Client: My target is a Sel1 repeat family protein from Gammaproteobacteria. The site mixes greasy leucines and isoleucines with charged side chains and stretches of loop backbone. How does a nanobody cover the nonpolar parts while giving partners to the polar groups it takes away from water?

The target sequence: MLERMSLLRNDPDDARRLFERARTGDVDAQYALGLSYAEGRGVAINEAKSYFWLSQACAQGDAEANILRNIVARDMSETDFQQARRLCDTPDYIRRIEF

The starting nanobody: QVQLQESGGGLVQAGGSLRLSCAASGGDGIIVSMAWFRQAPGKAREFAAGISLISGGTDYEDSVKGRFTISRDNAKNTMYLQMNSLKPEDTAVYYCAATTRIAGARFSPESDFEYWGKGTQVTVSS

This is the structural model for those sequences.
Amino acid sequence: MLERMSLLRNDPDDARRLFERARTGDVDAQYALGLSYAEGRGVAINEAKSYFWLSQACAQGDAEANILRNIVARDMSETDFQQARRLCDTPDYIRRIEF
Amino acid sequence: QVQLQESGGGLVQAGGSLRLSCAASGGDGIIVSMAWFRQAPGKAREFAAGISLISGGTDYEDSVKGRFTISRDNAKNTMYLQMNSLKPEDTAVYYCAATTRIAGARFSPESDFEYWGKGTQVTVSS
């Protein structure tokens, strides 16, 4: 079930802290940050960044991130989806992606 | 295929409290968010409160903020609306709504909600 988070606040400082943790490989932060971009919690809505961060969590074997990523992808335009996939396939993009 | 059943409406004096419940059943998809909308006599139906079942994030219409609390039972597919300090202007039919779409976790617009209950009447007397 997708009840992993007890609370995701609409707070830009919380979202920034998630970003910092996600870059270090923290799978829970990658999931929460992906959800933040999907819902616009602490950040502006950005489906491509949502997809990217959920994909990082998926790459670490996170099954809930995969479910959420599929939900997000369903609502994405084909253009945005293809761009998000290209970013996932770009080596070292995690070092260049901005908050 | 998702069915929503509201309960808990009724008549209450101004300053009183009510707790609405919405039980969800059926459906194969993951419900992403649930919300309460309300329709006062002669007015359009409007958002009152919503909750993301993924993030736990909530949102409220300004006129109910601080008085209404939306929550859910983790062990049940049930959403609650605790309504305190009720005012005559809170009189409305309250509808439970749910969606499997991620856009619905942003609680607007009403068109993002796929499933609707039949509504429960709340009447607040002066």

Consultant: Every structure and binding effect we discuss is computed, not measured. In the starting model, the binder's CDR1 sets I30 against target L2 and V32 against target I71. In CDR2, I54 lies among target leucines, while S52 and S55 hydrogen-bond to target E39. CDR3 contributes T100, I102, A105 and R106. Each candidate is built from the best design so far, the reference, and compared with it.

Client: Do L to Q at position 53 and T to S at position 100 strengthen the binder's hold?

Consultant: No, predicted binding gets weaker. Position 53 has no lasting target contact either way, but S100 lacks the backbone hydrogen bond that T100 makes to target R74. The binder shifts, and its I30, V32 and I102 lose touch with target L2, I71 and V72, respectively. Either substitution could be responsible.

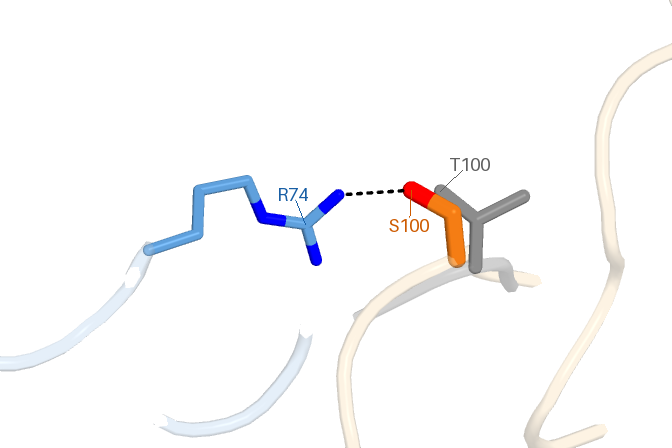
T to S at position 100 beside target R74, with the old side chain gray, the new one orange and the target blue. Only one of the repeated predictions is pictured each time, with dashes for its possible hydrogen bonds; the description keeps to bonds found in a majority of the models.

Client: Do L to I at position 53 and I to S at position 54 help or hurt?

Consultant: They hurt badly in the prediction, which finds no reliable placement for the binder. I54 rests against target L2, L35 and L68, and a small polar serine probably covers those leucines poorly, though its effect isn't separated from that of I53.

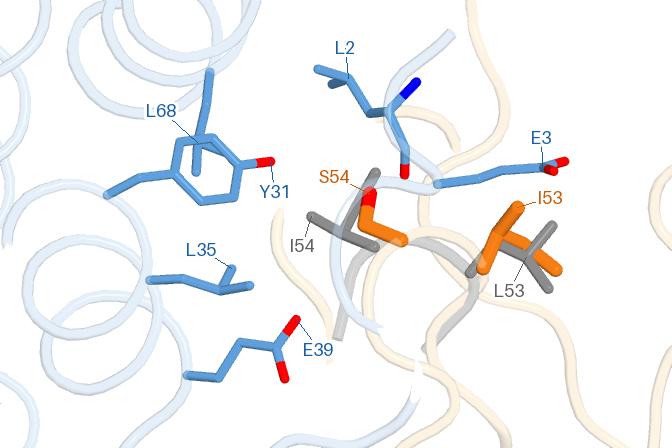
I to S at position 54 and L to I at position 53, overlaid on the reference pose near target L2, L35 and L68.

Client: Characterise the effect of I to L at position 54.

Consultant: Favourable: predicted binding improves, and this becomes the reference. L54 keeps the contact with target L35, gives up those with target L2 and L68, and gains a backbone-to-backbone hydrogen bond with target S6. Moving the side chain's branch away from the backbone may let the two loops fit together better.

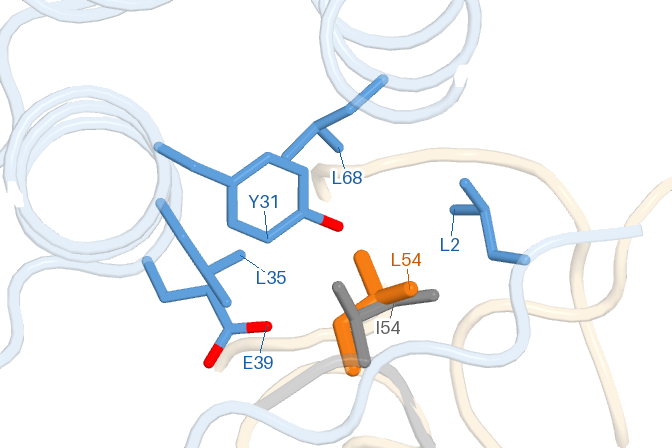
I to L at position 54, with target L2, Y31, L35 and L68.

Client: Is the hold stronger with I to L at position 30, L to F at position 54 and I to Y at position 102?

Consultant: No, it is predicted to be far weaker, with no dependable bound arrangement. In the reference, I30 meets target L2 and I71, L54 meets target L35, and I102 meets target A38 and D75. All three binding loops are reshaped at once, so I can't single out a cause.

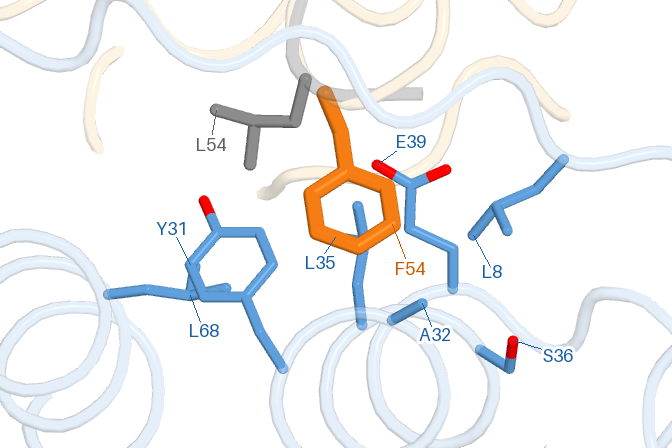
L to F at position 54, overlaid on the reference pose near target Y31, L35 and L68.

Client: Do L to N at position 54 and R to L at position 106 help or hurt?

Consultant: They hurt predicted binding severely, and the binder's placement becomes uncertain. Asparagine would put a polar amide beside target L35. Leucine cannot reproduce R106's salt bridge to target E47 or its hydrogen bond to the backbone of target A38. Either change could be costly.

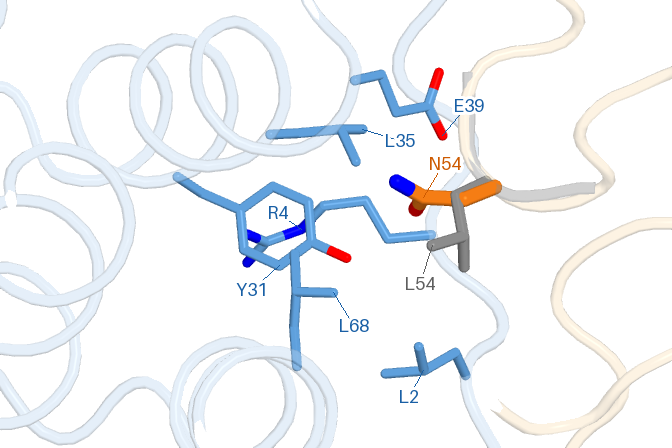
L to N at position 54, overlaid on the reference pose near target L2, L35 and L68.

Client: How would you characterise S to K at position 55, G to D at position 56 and R to A at position 101?

Consultant: Very unfavourable: computed binding suffers, and no trustworthy complex emerges. G56 and R101 only graze the target, but S55 pairs backbones with target L8, touches target L35 and hydrogen-bonds to target E39. A long lysine may not fit there, although losing glycine's flexibility could matter too.

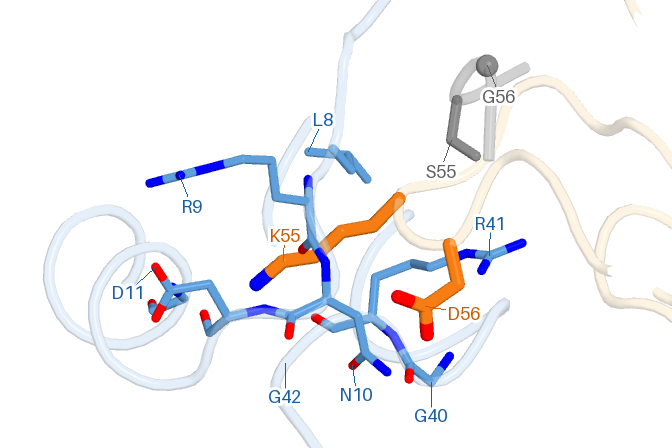
S to K at position 55 and G to D at position 56, overlaid on the reference pose near target L8, N10 and R41.

Client: Do V to A at position 32, D to S at position 59 and A to T at position 105 strengthen binding?

Consultant: No, it is expected to be much weaker, and the model can't settle on a placement. Alanine offers target I71 less surface than V32 does, serine gives up D59's salt bridge to target R41, and threonine adds bulk where A105 meets target E39. Any of these may contribute.

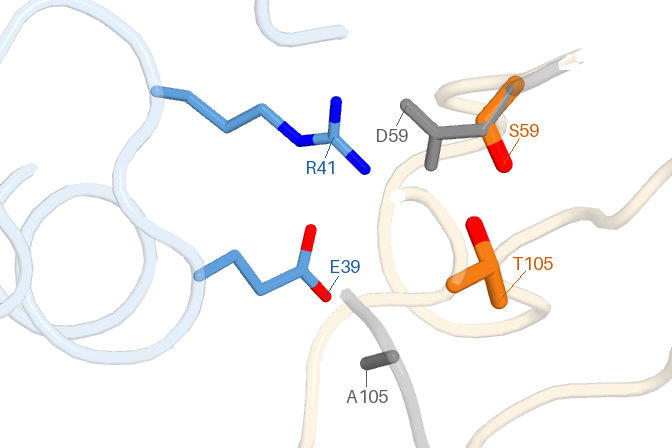
A to T at position 105 and D to S at position 59, overlaid on the reference pose beside target E39 and R41.

Client: What about L to I at position 54 with R to G at position 106: help or hurt?

Consultant: The pair hurts greatly in the prediction. I54 touches target L2 and L35 but lacks the backbone bond to target S6. G106 retains none of arginine's contacts with target A38, E39, I45 and E47. Restoring isoleucine undoes the earlier gain, and glycine probably adds to the damage, perhaps by loosening CDR3.

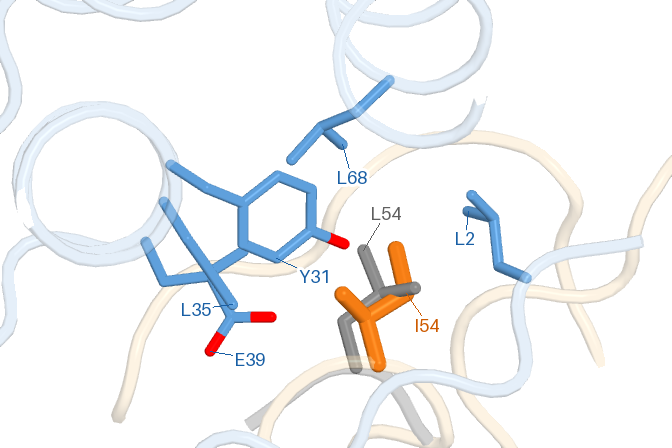
L to I at position 54, with target L2, L35 and L68.

Client: Characterise I to T at position 30 together with L to E at position 54.

Consultant: Strongly unfavourable for modelled binding, with no convincing way to dock. Both substitutions put polar groups where the reference meets hydrocarbon: target L2 and I71 for position 30, and target L35 for position 54. Burying glutamate's charge there would plausibly be expensive.

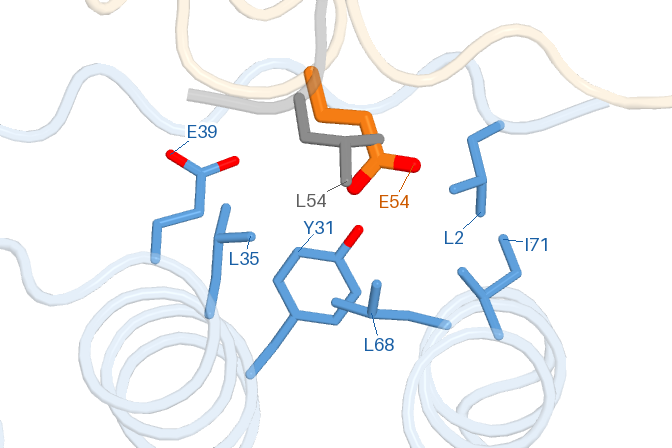
L to E at position 54, overlaid on the reference pose near target L35, L68 and I71.

Client: Do L to F at position 53 and R to K at position 106 tighten the hold?

Consultant: Yes, predicted binding strengthens, and both join L54 in the reference. The local contacts don't explain it: F53 only brushes target L2, and K106 keeps none of arginine's partners. Elsewhere, binder R72 gains a hydrogen bond to the backbone of target M5 and binder N74 meets target E3, while L54 loses its bond to target S6. The benefit may come from that rearrangement.

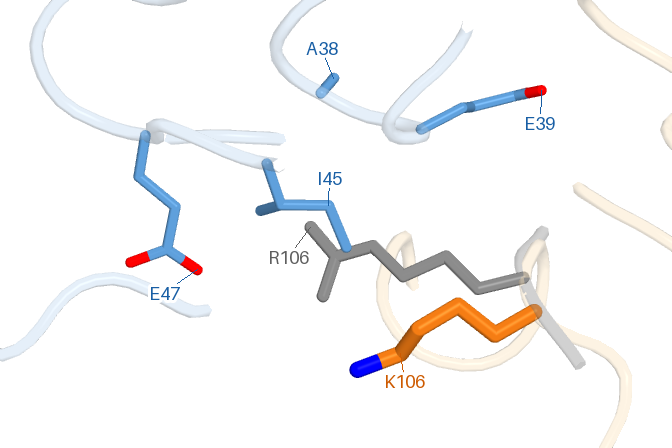
R to K at position 106, with target A38, E39, I45 and E47.

Client: Do S to H at position 52 and G to V at position 56 help or hurt?

Consultant: They hurt, by a large predicted margin. H52 leans on target E39 without serine's hydrogen bond. V56 contacts target M5, whereas glycine skims target S6 and L7, and binder R72 and N74 lose their contacts with target M5 and E3. The added bulk seems to displace more useful interactions.

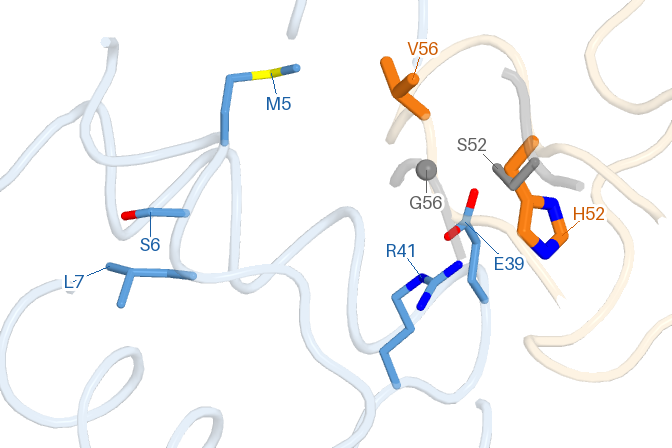
S to H at position 52 and G to V at position 56, with target M5, S6, L7 and E39.

Client: What is the effect of I to F at position 30, S to R at position 55 and K to H at position 106?

Consultant: Unfavourable: expected binding drops sharply, leaving no credible bound structure. K106 has no regular partner to lose, but I30 sits against target I71, and S55 against target L8, L35 and E39. Crowding is a reasonable guess, and this is another poor result involving a long cation at position 55, again in company.

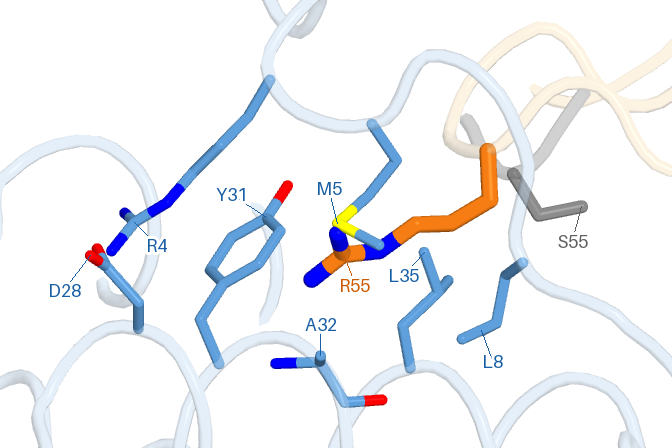
S to R at position 55, overlaid on the reference pose near target L8, Y31 and L35.

Client: Does A to R at position 105 strengthen the binder's grip?

Consultant: No, predicted binding gets much weaker. Alanine lightly touches target E39 and R41, whereas arginine lies against target E39 and hydrogen-bonds to the backbone of target A38 and E39. Meanwhile, binder R72 loses its bond to target M5. The local gains may come at the expense of the wider fit in this reference.

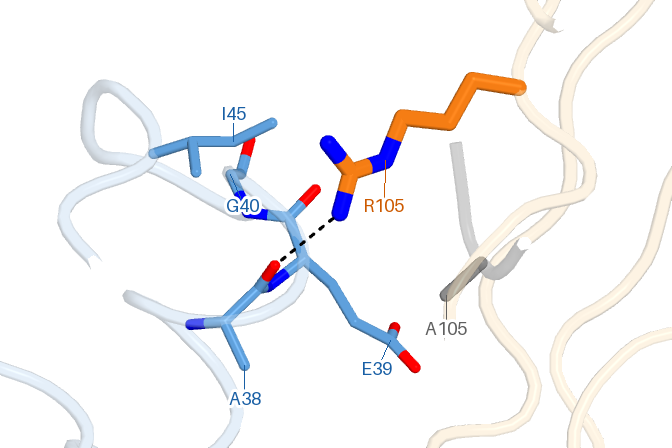
A to R at position 105, with the old binder overlaid on the new pose near target A38, E39 and G40.

Client: Does K to Y at position 106 help or hurt?

Consultant: Neither: computed binding stays about level, so the reference keeps lysine. Neither side chain engages the target consistently. Binder V32 regains contact with target I71, without a clear net benefit.

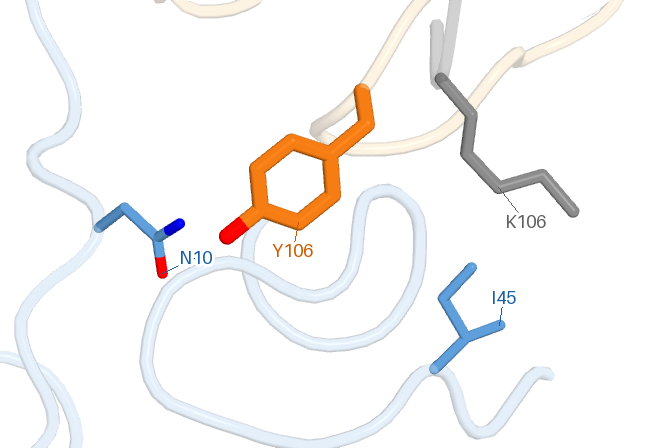
K to Y at position 106, with target N10 and I45.

Client: Characterise the effect of K to F at position 106.

Consultant: Very unfavourable: predicted binding suffers, and the docking becomes unreliable. Lost contacts can't explain that, since K106 has no persistent ones. Phenylalanine is just the tolerated tyrosine without its hydroxyl, which suggests that a polar group matters here, perhaps for solvation or loop shape.

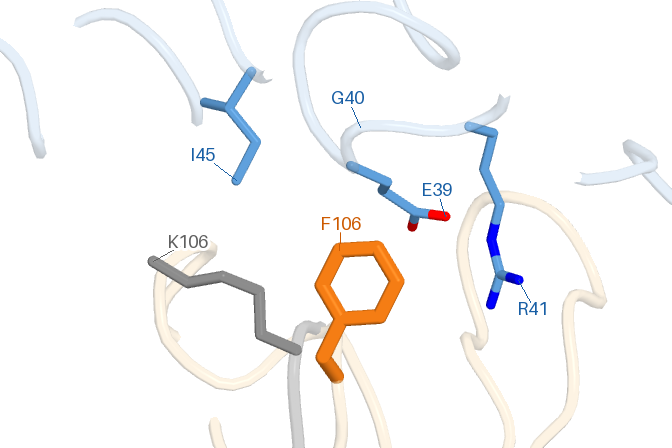
K to F at position 106, with target E39, G40, R41 and I45.

Client: Do T to N at position 100 and I to W at position 102 strengthen the hold?

Consultant: No, it is far weaker in the model, which can't place the binder with confidence. T100 makes a backbone hydrogen bond to target R74, and I102 nestles among target A38, E39, I71 and V72. Tryptophan may be too large, as tyrosine may be, but neither is tried alone.

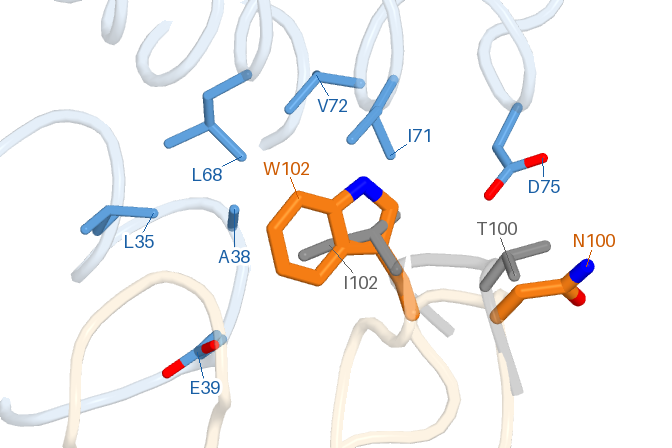
I to W at position 102 and T to N at position 100, with target A38, I71, V72 and D75.

Client: Do L to F at position 54, A to R at position 105 and K to N at position 106 help or hurt?

Consultant: They help predicted binding, and all three enter the reference. Where L54 touches target L2 and L35, F54 spans target M1, L35, L68 and I71, a nonpolar patch that should suit a broad ring. R105 goes beyond alanine's light touch, lying along target N10, G40 and R41 and hydrogen-bonding to the backbone of target E39 and G40. N106 has no stable partner, and binder V32 regains target I71. Since R105 alone does badly, as does F54 in another combination, the gain seems to depend on context.

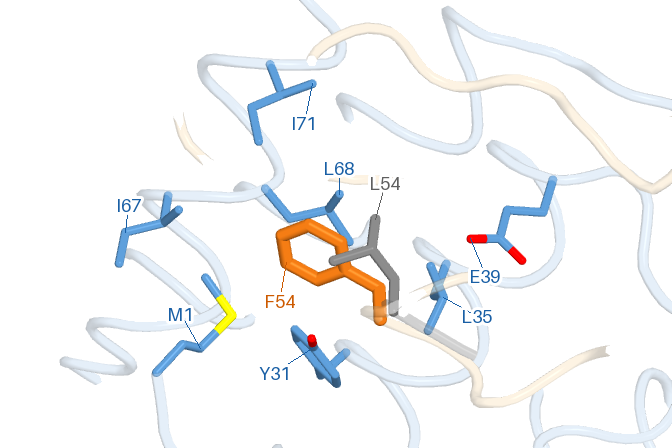
L to F at position 54, with target M1, L35, L68 and I71.

Client: Characterise S to N at position 52, G to E at position 57 and G to N at position 104.

Consultant: Unfavourable: modelled binding falls steeply, with no well-defined complex. S52 hydrogen-bonds to target E39, while G57 skirts target L7 and R41, and G104 skirts target E39, R41 and I45. All three residues grow, so crowding or altered loop shape is plausible.

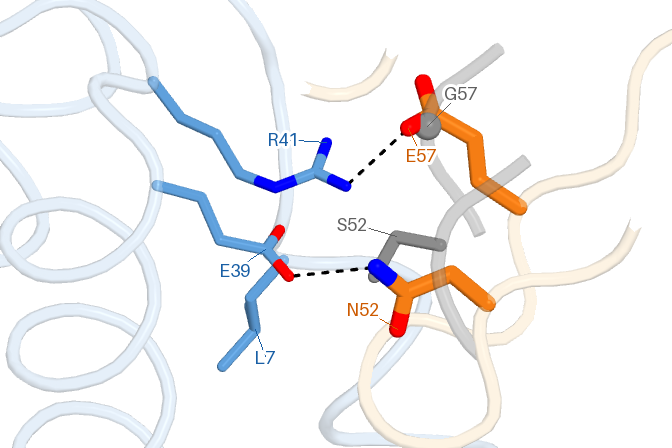
S to N at position 52 and G to E at position 57, with target L7, E39 and R41.

Client: Which design comes out best overall?

Consultant: The one carrying F53, F54, R105 and N106. It is predicted to bind far better than the start, and its interface is modelled with confidence.

Its sequence: QVQLQESGGGLVQAGGSLRLSCAASGGDGIIVSMAWFRQAPGKAREFAAGISFFSGGTDYEDSVKGRFTISRDNAKNTMYLQMNSLKPEDTAVYYCAATTRIAGRNFSPESDFEYWGKGTQVTVSS

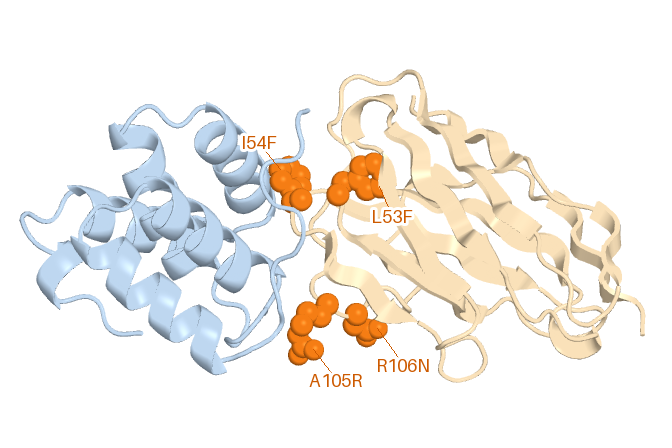
The whole final complex, with the target pale blue, the binder pale orange and side chains that differ from the start as orange spheres.

Client: So what does this target want from a binder?

Consultant: The predictions favour nonpolar cover for its helices: V32 on target I71, I102 between target A38 and V72, and a hydrophobe at position 54 over target L35, which is phenylalanine in the best combination. Beside these, they favour small hydrogen-bonding residues, with S52 and S55 serving target E39 and S55 also bonding to target L8 and R41. Further polar links complete the modelled interface: binder T100 bonds to target R74, binder R72 forms a salt bridge with target E3, and binder R101 forms one with target D75, despite the like charge of target R74 nearby.

R105 along the target's loop is favoured only alongside F54 and N106. Position 106 needs no direct partner but seems to prefer a polar group. The predictions argue against phenylalanine there and, less certainly because the substitutions come in groups, against polar residues at 54, long cations at 55, large aromatics at 102, and extra bulk at 52 or the loop glycines 56, 57 and 104.